# Side-chain swaps in a nanobody against a LytTR family domain

The starting design was a 117-residue nanobody (VHH) modelled against a LytTR family DNA-binding domain-containing protein from Fructilactobacillus sanfranciscensis.

Target sequence: MLFLPQIVRFYTENGAVICETDNQHHYRIKERIYFLHNQLPKEMFLQISSAEIVNINKIDYFSLSKAGRYQINLTNGTLTYVSRRFVKTIKEDLS

Starting nanobody: QVQLQESGGGLVQPGGSLRLSCAASGSTISGNLVGWYRQAPGKQREPVAISLTERITLYAEPVKGRFTISRDNAQNKVYLQMNSLKPEDTAVYYCWLEDSDTDAESWGQGTQVTVSS

Here is the predicted structure of the unmutated complex.
């Protein structure tokens, strides 16, 4: 059983949704990203692309990459990216 | 035309605190991306803290845990609380806004922060 605070992100790889944890364990799950987005606590999890959800509390720091993407370093050392345009779409959903 | 005016800079000893303020006019900060960049002598301007949404803030590695960005939508202001200041934080700090609809960027004139004994 996985505790939500131990989860760093959910992402899609080769057609499967993967749950990644603090200690870099990876678990294949059957739920899709859209279902997770609808079920997970919004104050803890943010969808950053059609294929990825991150735990907001696991964002360590960022840098600005070219092409308008934010490079996000997660607390377990994983690197990922969020686009400003996708963030704008998320803001509309949360209103 | 969006205008941004920073204030609150100054000289402070290492370990001290400052709070920067940015007053926006010509557009609202609500619904837009806002943040702070800085430029030290001889260096390129770099991002410090970005408020992507009302709930989501990002911090650059050198300032994480020490700086806090916040918004006051009613007064149309953005703040940067700077704690545990180090000489390496010495720079001109710029308020930044990006319009969510047009991607147009606006910059303030900058406020000097100097951390020195």
């Amino acid at each position: 059983m996985l505790f939500l605070p131990q989860i760093v992100r959910f992402y899609t790889e080769n057609g499967a949704v993967i749950c990644e944890t603090d200690n870099q364990h990876h678990y294949r799950i059957k739920e899709r990203i859209y279902f997770l987005h609808n079920q997970l606590p919004k104050e803890m999890f943010l969808q950053i692309s059609s294929a990825e959800i991150v735990n907001i509390n696991k964002i360590d720091y960022f840098s600005l990459s070219k092409a308008g993407r934010y490079q996000i370093n997660l607390t377990n050392g994983t690197l990922t990216y969020v686009s400003r345009r996708f963030v704008k779409t998320i803001k509309e959903d949360l209103s | 035309q969006v205008q941004l005016q920073e204030s609150g800079g100054g000289l402070v000893q290492p370990g001290g605190s400052l709070r920067l303020s940015c007053a926006a006019s010509g557009s609202t900060i609500s619904g837009n991306l806002v943040g702070w960049y800085r430029q030290a002598p001889g260096k390129q301007r770099e991002p410090v803290a970005i408020s992507l949404t009302e709930r989501i803030t990002l911090y650059a590695e050198p300032v994480k845990g020490r700086f806090t960005i916040s918004r006051d939508n009613a007064q149309n202001k953005v703040y940067l609380q700077m704690n545990s200041l180090k000489p390496e934080d010495t720079a001109v700090y710029y308020c930044w806004l990006e319009d969510s609809d047009t991607d147009a960027e606006s910059w303030g004139q900058g406020t000097q922060v100097t951390v020195s004994s």

All structures and outcomes here came from prediction, and none was measured in a laboratory. Numbering runs sequentially along each chain, without an antibody scheme.

The binder's CDR2 lay against a largely hydrophobic surface. Its I50, L52 and L58 packed on target Y70, with L58 also reaching target I59, F62 and I72, and the Y59 backbone hydrogen-bonded to that of target F62. CDR3 faced a basic helix, where binder E98 and D103 formed salt bridges with target R84 and K88, and binder S100 hydrogen-bonded to target K88 and K91.

Each variant was made from the baseline, the best design up to that point, and compared with it. All swaps were in the binder.

## I to L at position 50, L to I at 52, E to D at 105

These CDR2 and CDR3 swaps were predicted to be harmless, and the baseline stood. L50 packed on target F62 and Y70 as isoleucine had, while I52 kept target V87 but lost Y70. D105 turned a marginal contact with target R84 into a salt bridge, which may have offset the lost packing.

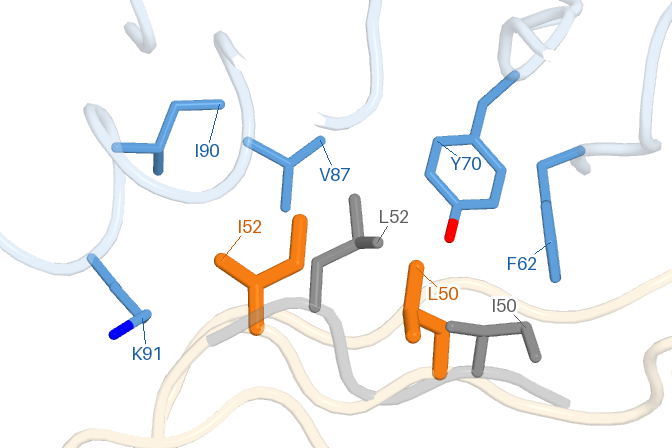
I to L at 50 and L to I at 52 near target F62, Y70 and V87, with old side chains gray, new ones orange and target residues blue. These views use one predicted model apiece and draw its polar contacts as dashes; the text follows the consensus of the predictions, so the two can differ.

## S to D at position 100, D to V at 101

This CDR3 pair was predicted to be helpful and entered the baseline. D100 replaced the serine's hydrogen bonds with a salt bridge to target K91. Position 101 had only grazed target K88, and valine made no steady contact. The charge pairing plausibly helped, although the swaps were not separated. In this baseline CDR2 also sat differently, with the Y59 backbone bonded to target L64.

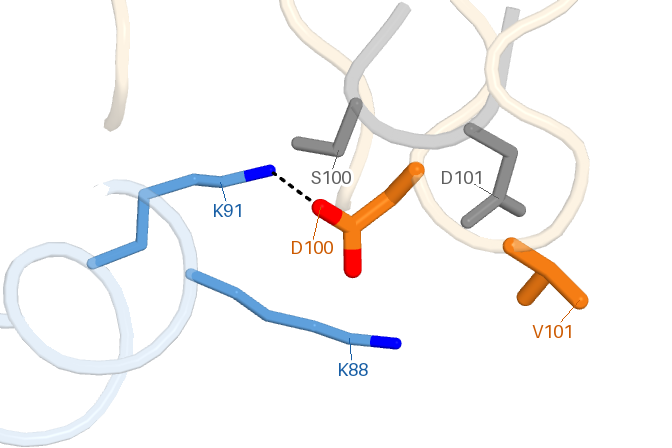
S to D at 100 and D to V at 101 beside target K88 and K91.

## L to N at position 58, Y to W at 59, D to K at 100

The prediction for this variant was strongly harmful, with no reliable binding arrangement. In CDR2, L58 had packed on target F62, S63, L64 and Y70, a mostly nonpolar site ill suited to asparagine. In CDR3, lysine put a positive charge where D100 had paired with target K91. Either could have contributed, as could the bulkier W59.

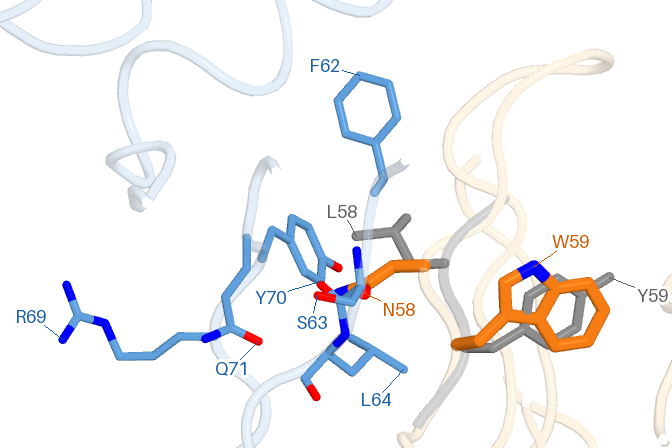
L to N at 58 and Y to W at 59, laid onto the earlier pose near target F62, L64 and Y70.

## G to D at position 31, T to N at 57, Y to V at 59

Together, these CDR1 and CDR2 swaps were predicted to be harmful. D31 kept the backbone hydrogen bond to target K91, while N57 lost the threonine's faint contact with target F62. The binder shifted, moving the backbone bond at 59 from target L64 to F62. Contacts were largely exchanged and did not clearly explain the decline.

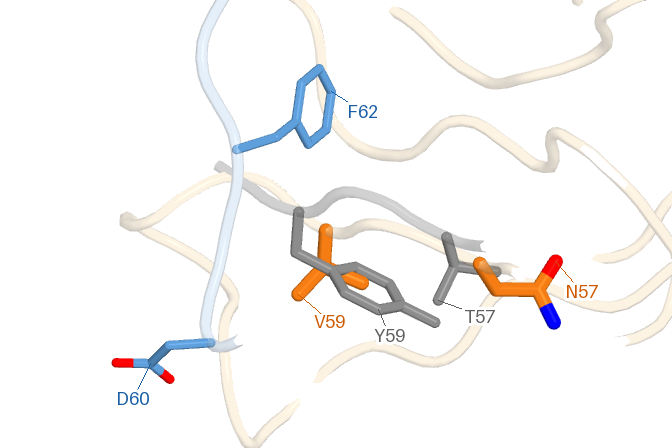
Y to V at 59 and T to N at 57 near target D60 and F62, with the old binder laid onto the new pose.

## I to V at position 50, D to N at 100

This pair was predicted to be harmless and was not carried forward. The smaller V50 still packed on target L64 and Y70. N100 exchanged the salt bridge for a hydrogen bond to target K91 and added a backbone bond to K88, suggesting that a neutral amide could stand in for the acid.

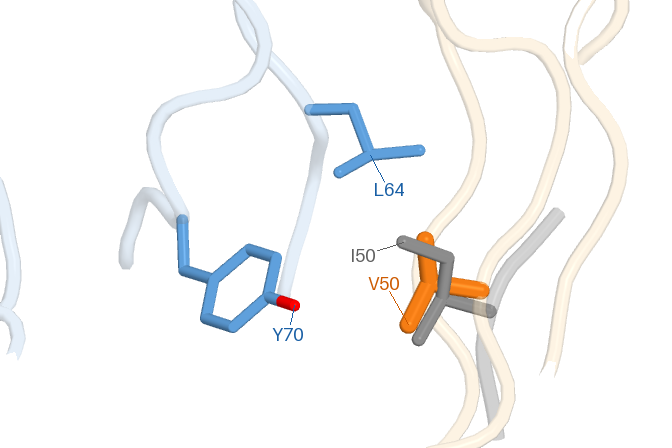
I to V at 50 against target L64 and Y70.

## L to T at position 33

On its own, this CDR1 swap was predicted to be helpful, and it joined the baseline. Leucine had packed against target K91, whereas threonine hydrogen-bonded to it. A small hydroxyl-bearing side chain probably suited the lysine's charged tip better than a hydrocarbon did.

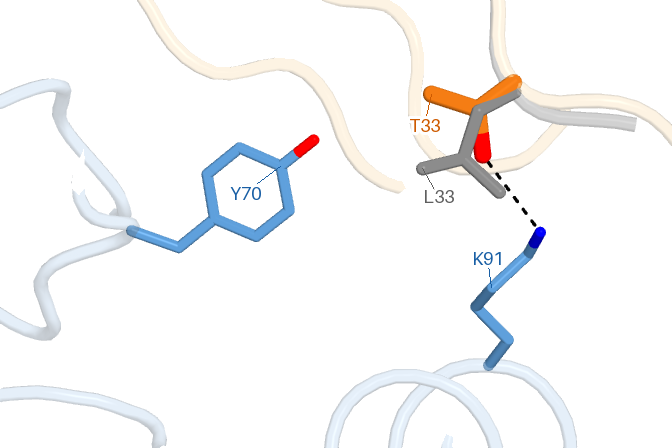
L to T at 33 beside target Y70 and K91.

## I to D at position 56, L to F at 58

These CDR2 swaps were predicted to be very harmful, leaving the binder without a dependable placement. Binder I56 had packed on target F62 and L94, so aspartate brought a charge to a nonpolar surface. Phenylalanine kept position 58 hydrophobic but may have been too bulky for the leucine's site.

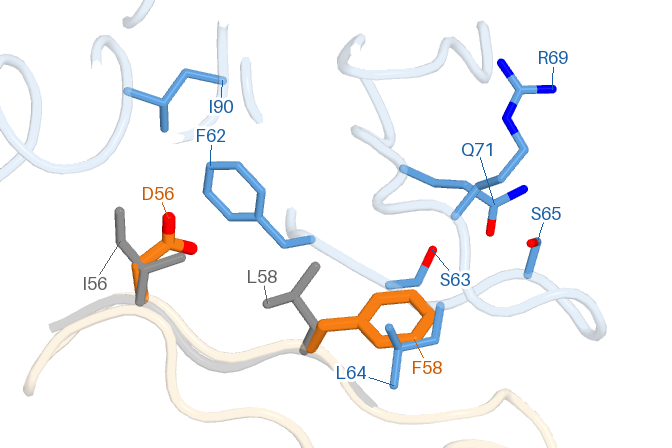
L to F at 58 and I to D at 56, laid onto the earlier pose near target F62, L64 and I90.

## I to L at position 56, D to T at 100, D to G at 103

A large harmful effect was predicted for this combination. The binder shifted, and its L56 kept target L94 but lost F62. In CDR3, T100 hydrogen-bonded to and packed on target K91 in place of the salt bridge, and G103 lost the bridge to target K88. Removing both acids from the basic helix was a likely cause.

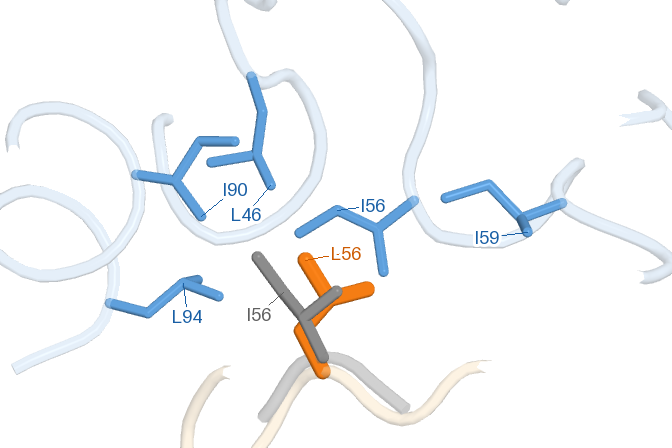
I to L at 56 near target L46, I90 and L94, with the old binder laid onto the new pose.

## I to Y at position 50, T to Y at 57, L to K at 58

This CDR2 variant proved severely harmful in prediction, and no trustworthy complex emerged. I50 and L58 had both packed on target L64 and Y70, while T57 had only brushed target F62. Larger rings and a charged lysine probably disrupted that close hydrophobic fit.

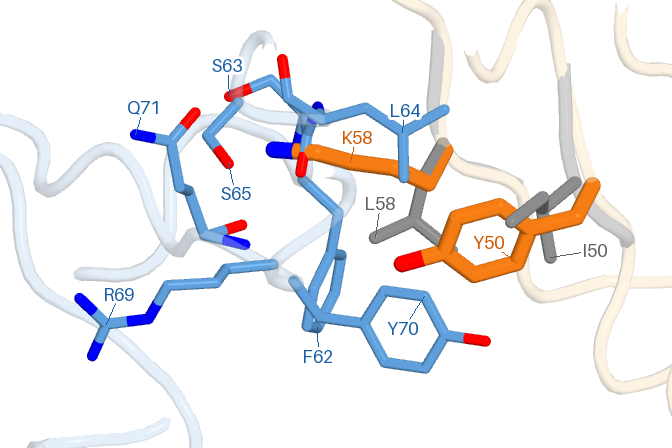
L to K at 58 and I to Y at 50, laid onto the earlier pose near target F62, L64 and Y70.

## I to M at position 56, Y to E at 59, D to G at 100

The set was predicted to be markedly harmful. M56 preserved packing on target F62 and L94, and E59 kept the backbone bond to target L64. G100, however, lost the salt bridge to target K91 and the backbone bond to K88, and binder T53 also came away from K91. The weakened hold on the helix was the most visible explanation.

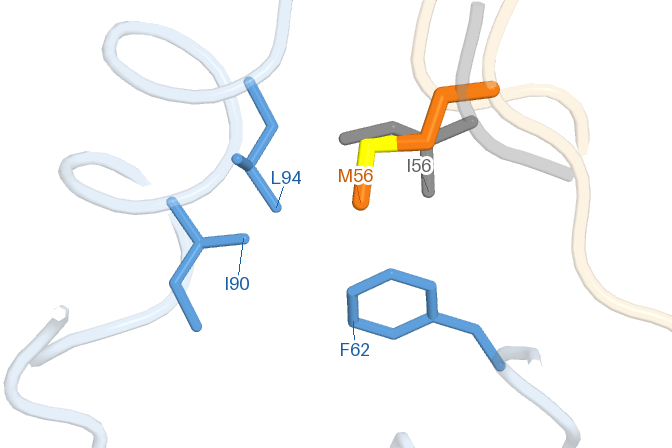
I to M at 56 near target F62, I90 and L94.

## E to R at position 98, D to S at 100

Prediction marked this CDR3 pair as highly harmful. R98 made no steady contact where glutamate had bridged to target R84, as might be expected of like charges. S100 only skimmed target K88 and K91, so the salt bridge at 100 was gone too.

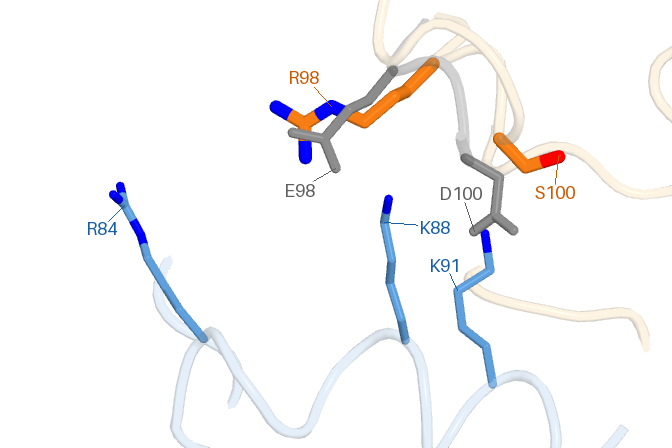
D to S at 100 and E to R at 98 facing target R84, K88 and K91.

## Y to V at position 59, D to G at 100

These swaps were predicted to be harmful by a wide margin. V59 retained the backbone bond to target L64, although binder P47 stopped packing on that residue. G100 had no lasting target contact, again suggesting a need for a polar side chain facing target K91. A cost from losing the tyrosine could not be excluded.

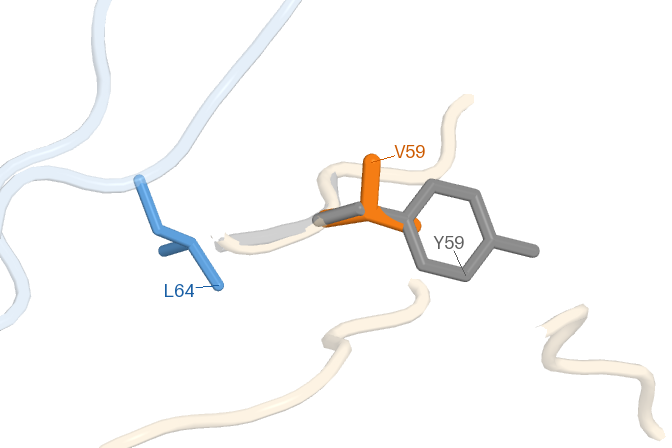
Y to V at 59 beside target L64.

## T to H at position 53, I to L at 56, E to D at 105

This combination was predicted to be helpful and became the baseline. In CDR2, T53 had packed on target K91, whereas H53 packed on target L94 and hydrogen-bonded to S95. Binder L56 left target F62, kept L94 and gained target L46 and I56. Position 105 in CDR3 made no steady contact before or after.

The binder shifted, bringing its P47 and I50 onto target F62 and its Y37 onto target L64. A similar shift, and L56 itself, had appeared in harmful variants, so the histidine's new contacts were a plausible but unproven source of the gain.

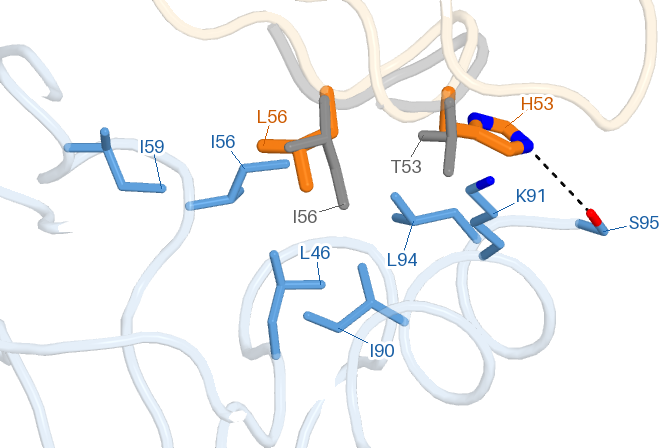
I to L at 56 and T to H at 53 near target L46, I56, L94 and S95, with the old binder laid onto the new pose.

## G to D at position 31, L to A at 58

The predicted effect was strongly harmful, and the binder could not be placed with confidence. G31 had scarcely reached target K91, but L58 had packed among target I59, F62, Y70 and I72. Since D31 had earlier allowed a bound pose, the space left by alanine was the likelier cause.

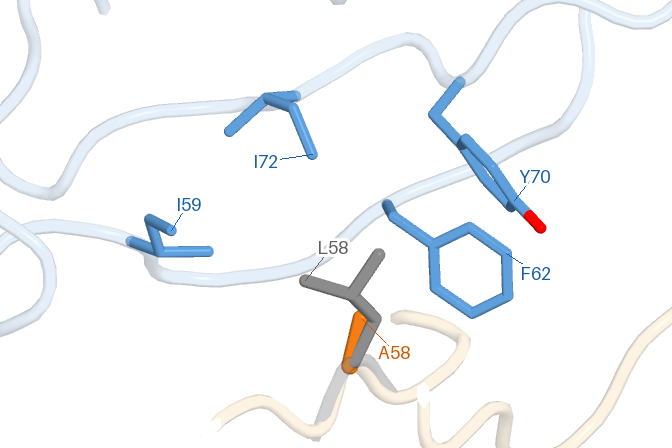
L to A at 58, laid onto the earlier pose among target I59, F62, Y70 and I72.

## N to Y at position 32, I to L at 50, R to Y at 55

This CDR1 and CDR2 variant was predicted to be very harmful. L50 kept its packing, and Y32 lost only a faint contact with target K91. R55 had packed on target L94 and hydrogen-bonded to its backbone, whereas tyrosine merely grazed target I56. Binder H53 and L56 also left L94, and T33 lost its bond to target K91. Despite new packing elsewhere, loosening this end of the interface probably mattered most.

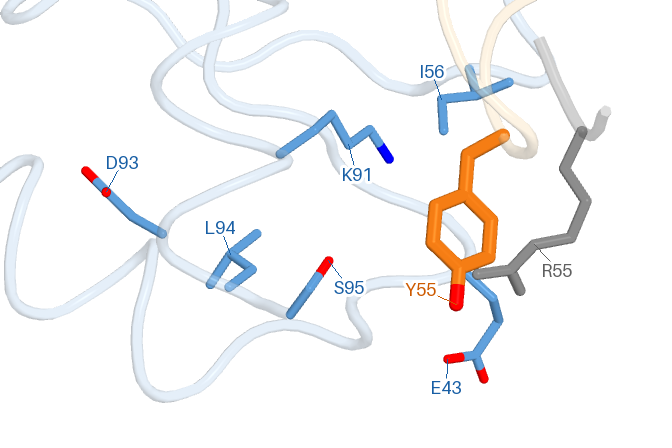
R to Y at 55 near target I56, L94 and S95.

## G to Y at position 31, L to Y at 52, Y to V at 59

These swaps came out as substantially harmful in the prediction. Y31 gained a backbone hydrogen bond to target K91, and V59 kept its bond to target F62. Y52 packed on target V87 where leucine had packed on Y70, and binder I50 also lost Y70, while binder Y37 and P47 left target L64. The larger ring at 52 may have unsettled this packing, although other contacts formed.

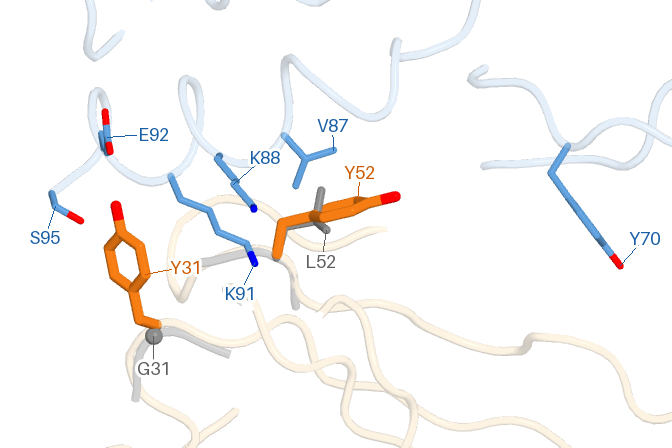
L to Y at 52 and G to Y at 31 near target Y70, V87 and K91.

## L to Y at position 52, L to V at 58

This CDR2 pair was predicted to be severely harmful and gave no convincing bound structure. Both leucines had packed on target Y70, with L58 also meeting target I59, F62 and I72. Y52 had previously permitted a pose, which suggested that valine was too short for the site at 58.

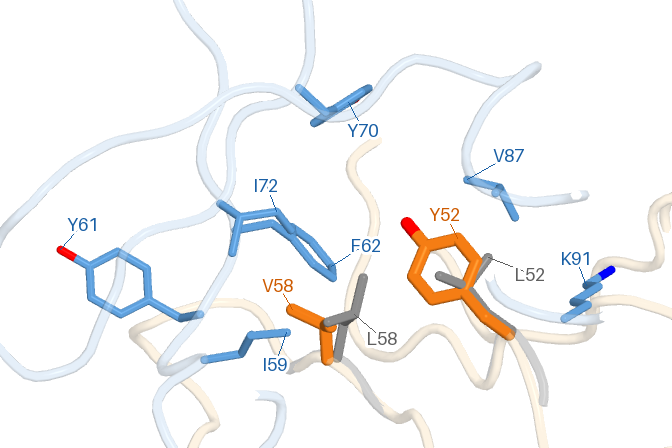
L to V at 58 and L to Y at 52, laid onto the earlier pose near target F62, Y70 and I72.

## The final design

The best design carried T33, H53, L56, D100, V101 and D105. It was predicted to be far better than the start, with a confidently modelled interface.

Final nanobody: QVQLQESGGGLVQPGGSLRLSCAASGSTISGNTVGWYRQAPGKQREPVAISLHERLTLYAEPVKGRFTISRDNAQNKVYLQMNSLKPEDTAVYYCWLEDDVTDADSWGQGTQVTVSS

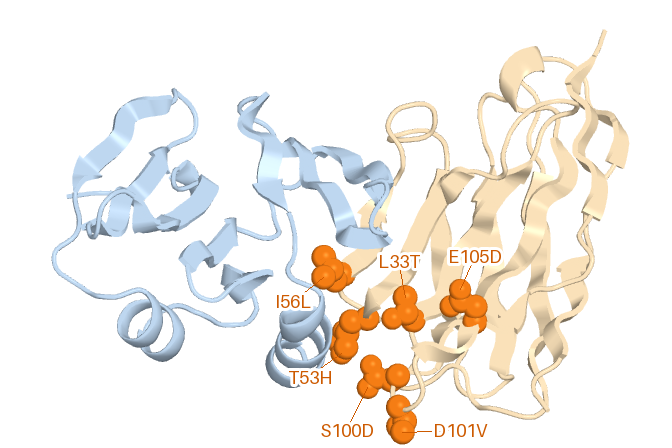
The final complex, with the target pale blue, the binder pale orange and side chains that differ from the start as orange spheres.

## What the target wants from a binder

The predictions favored aliphatic side chains against the surface around target F62 and Y70. Binder L58 appeared central: every variant replacing it lost a reliable pose, although each carried other swaps. Position 50 tolerated leucine or valine, and 52 tolerated isoleucine. Position 59 bonded through its backbone, yet no variant replacing its tyrosine matched the baseline.

Along the basic helix, the predictions favored acids at binder 98 and 100, facing target R84 and K91, with asparagine a possible substitute at 100. Threonine at 33, hydrogen-bonded to target K91, was the only gain traced to a single swap. Around target L94 and S95, the preferred arrangement combined binder H53, R55 and a hydrophobic residue at 56.

The predictions argued against resizing or adding polarity at binder 58, introducing tyrosine at 50, 52 or 55, and placing a charge at 56. They also disfavored stripping the CDR3 acids or turning positive charges toward the basic helix, though all these cautions rest on swaps made in combination.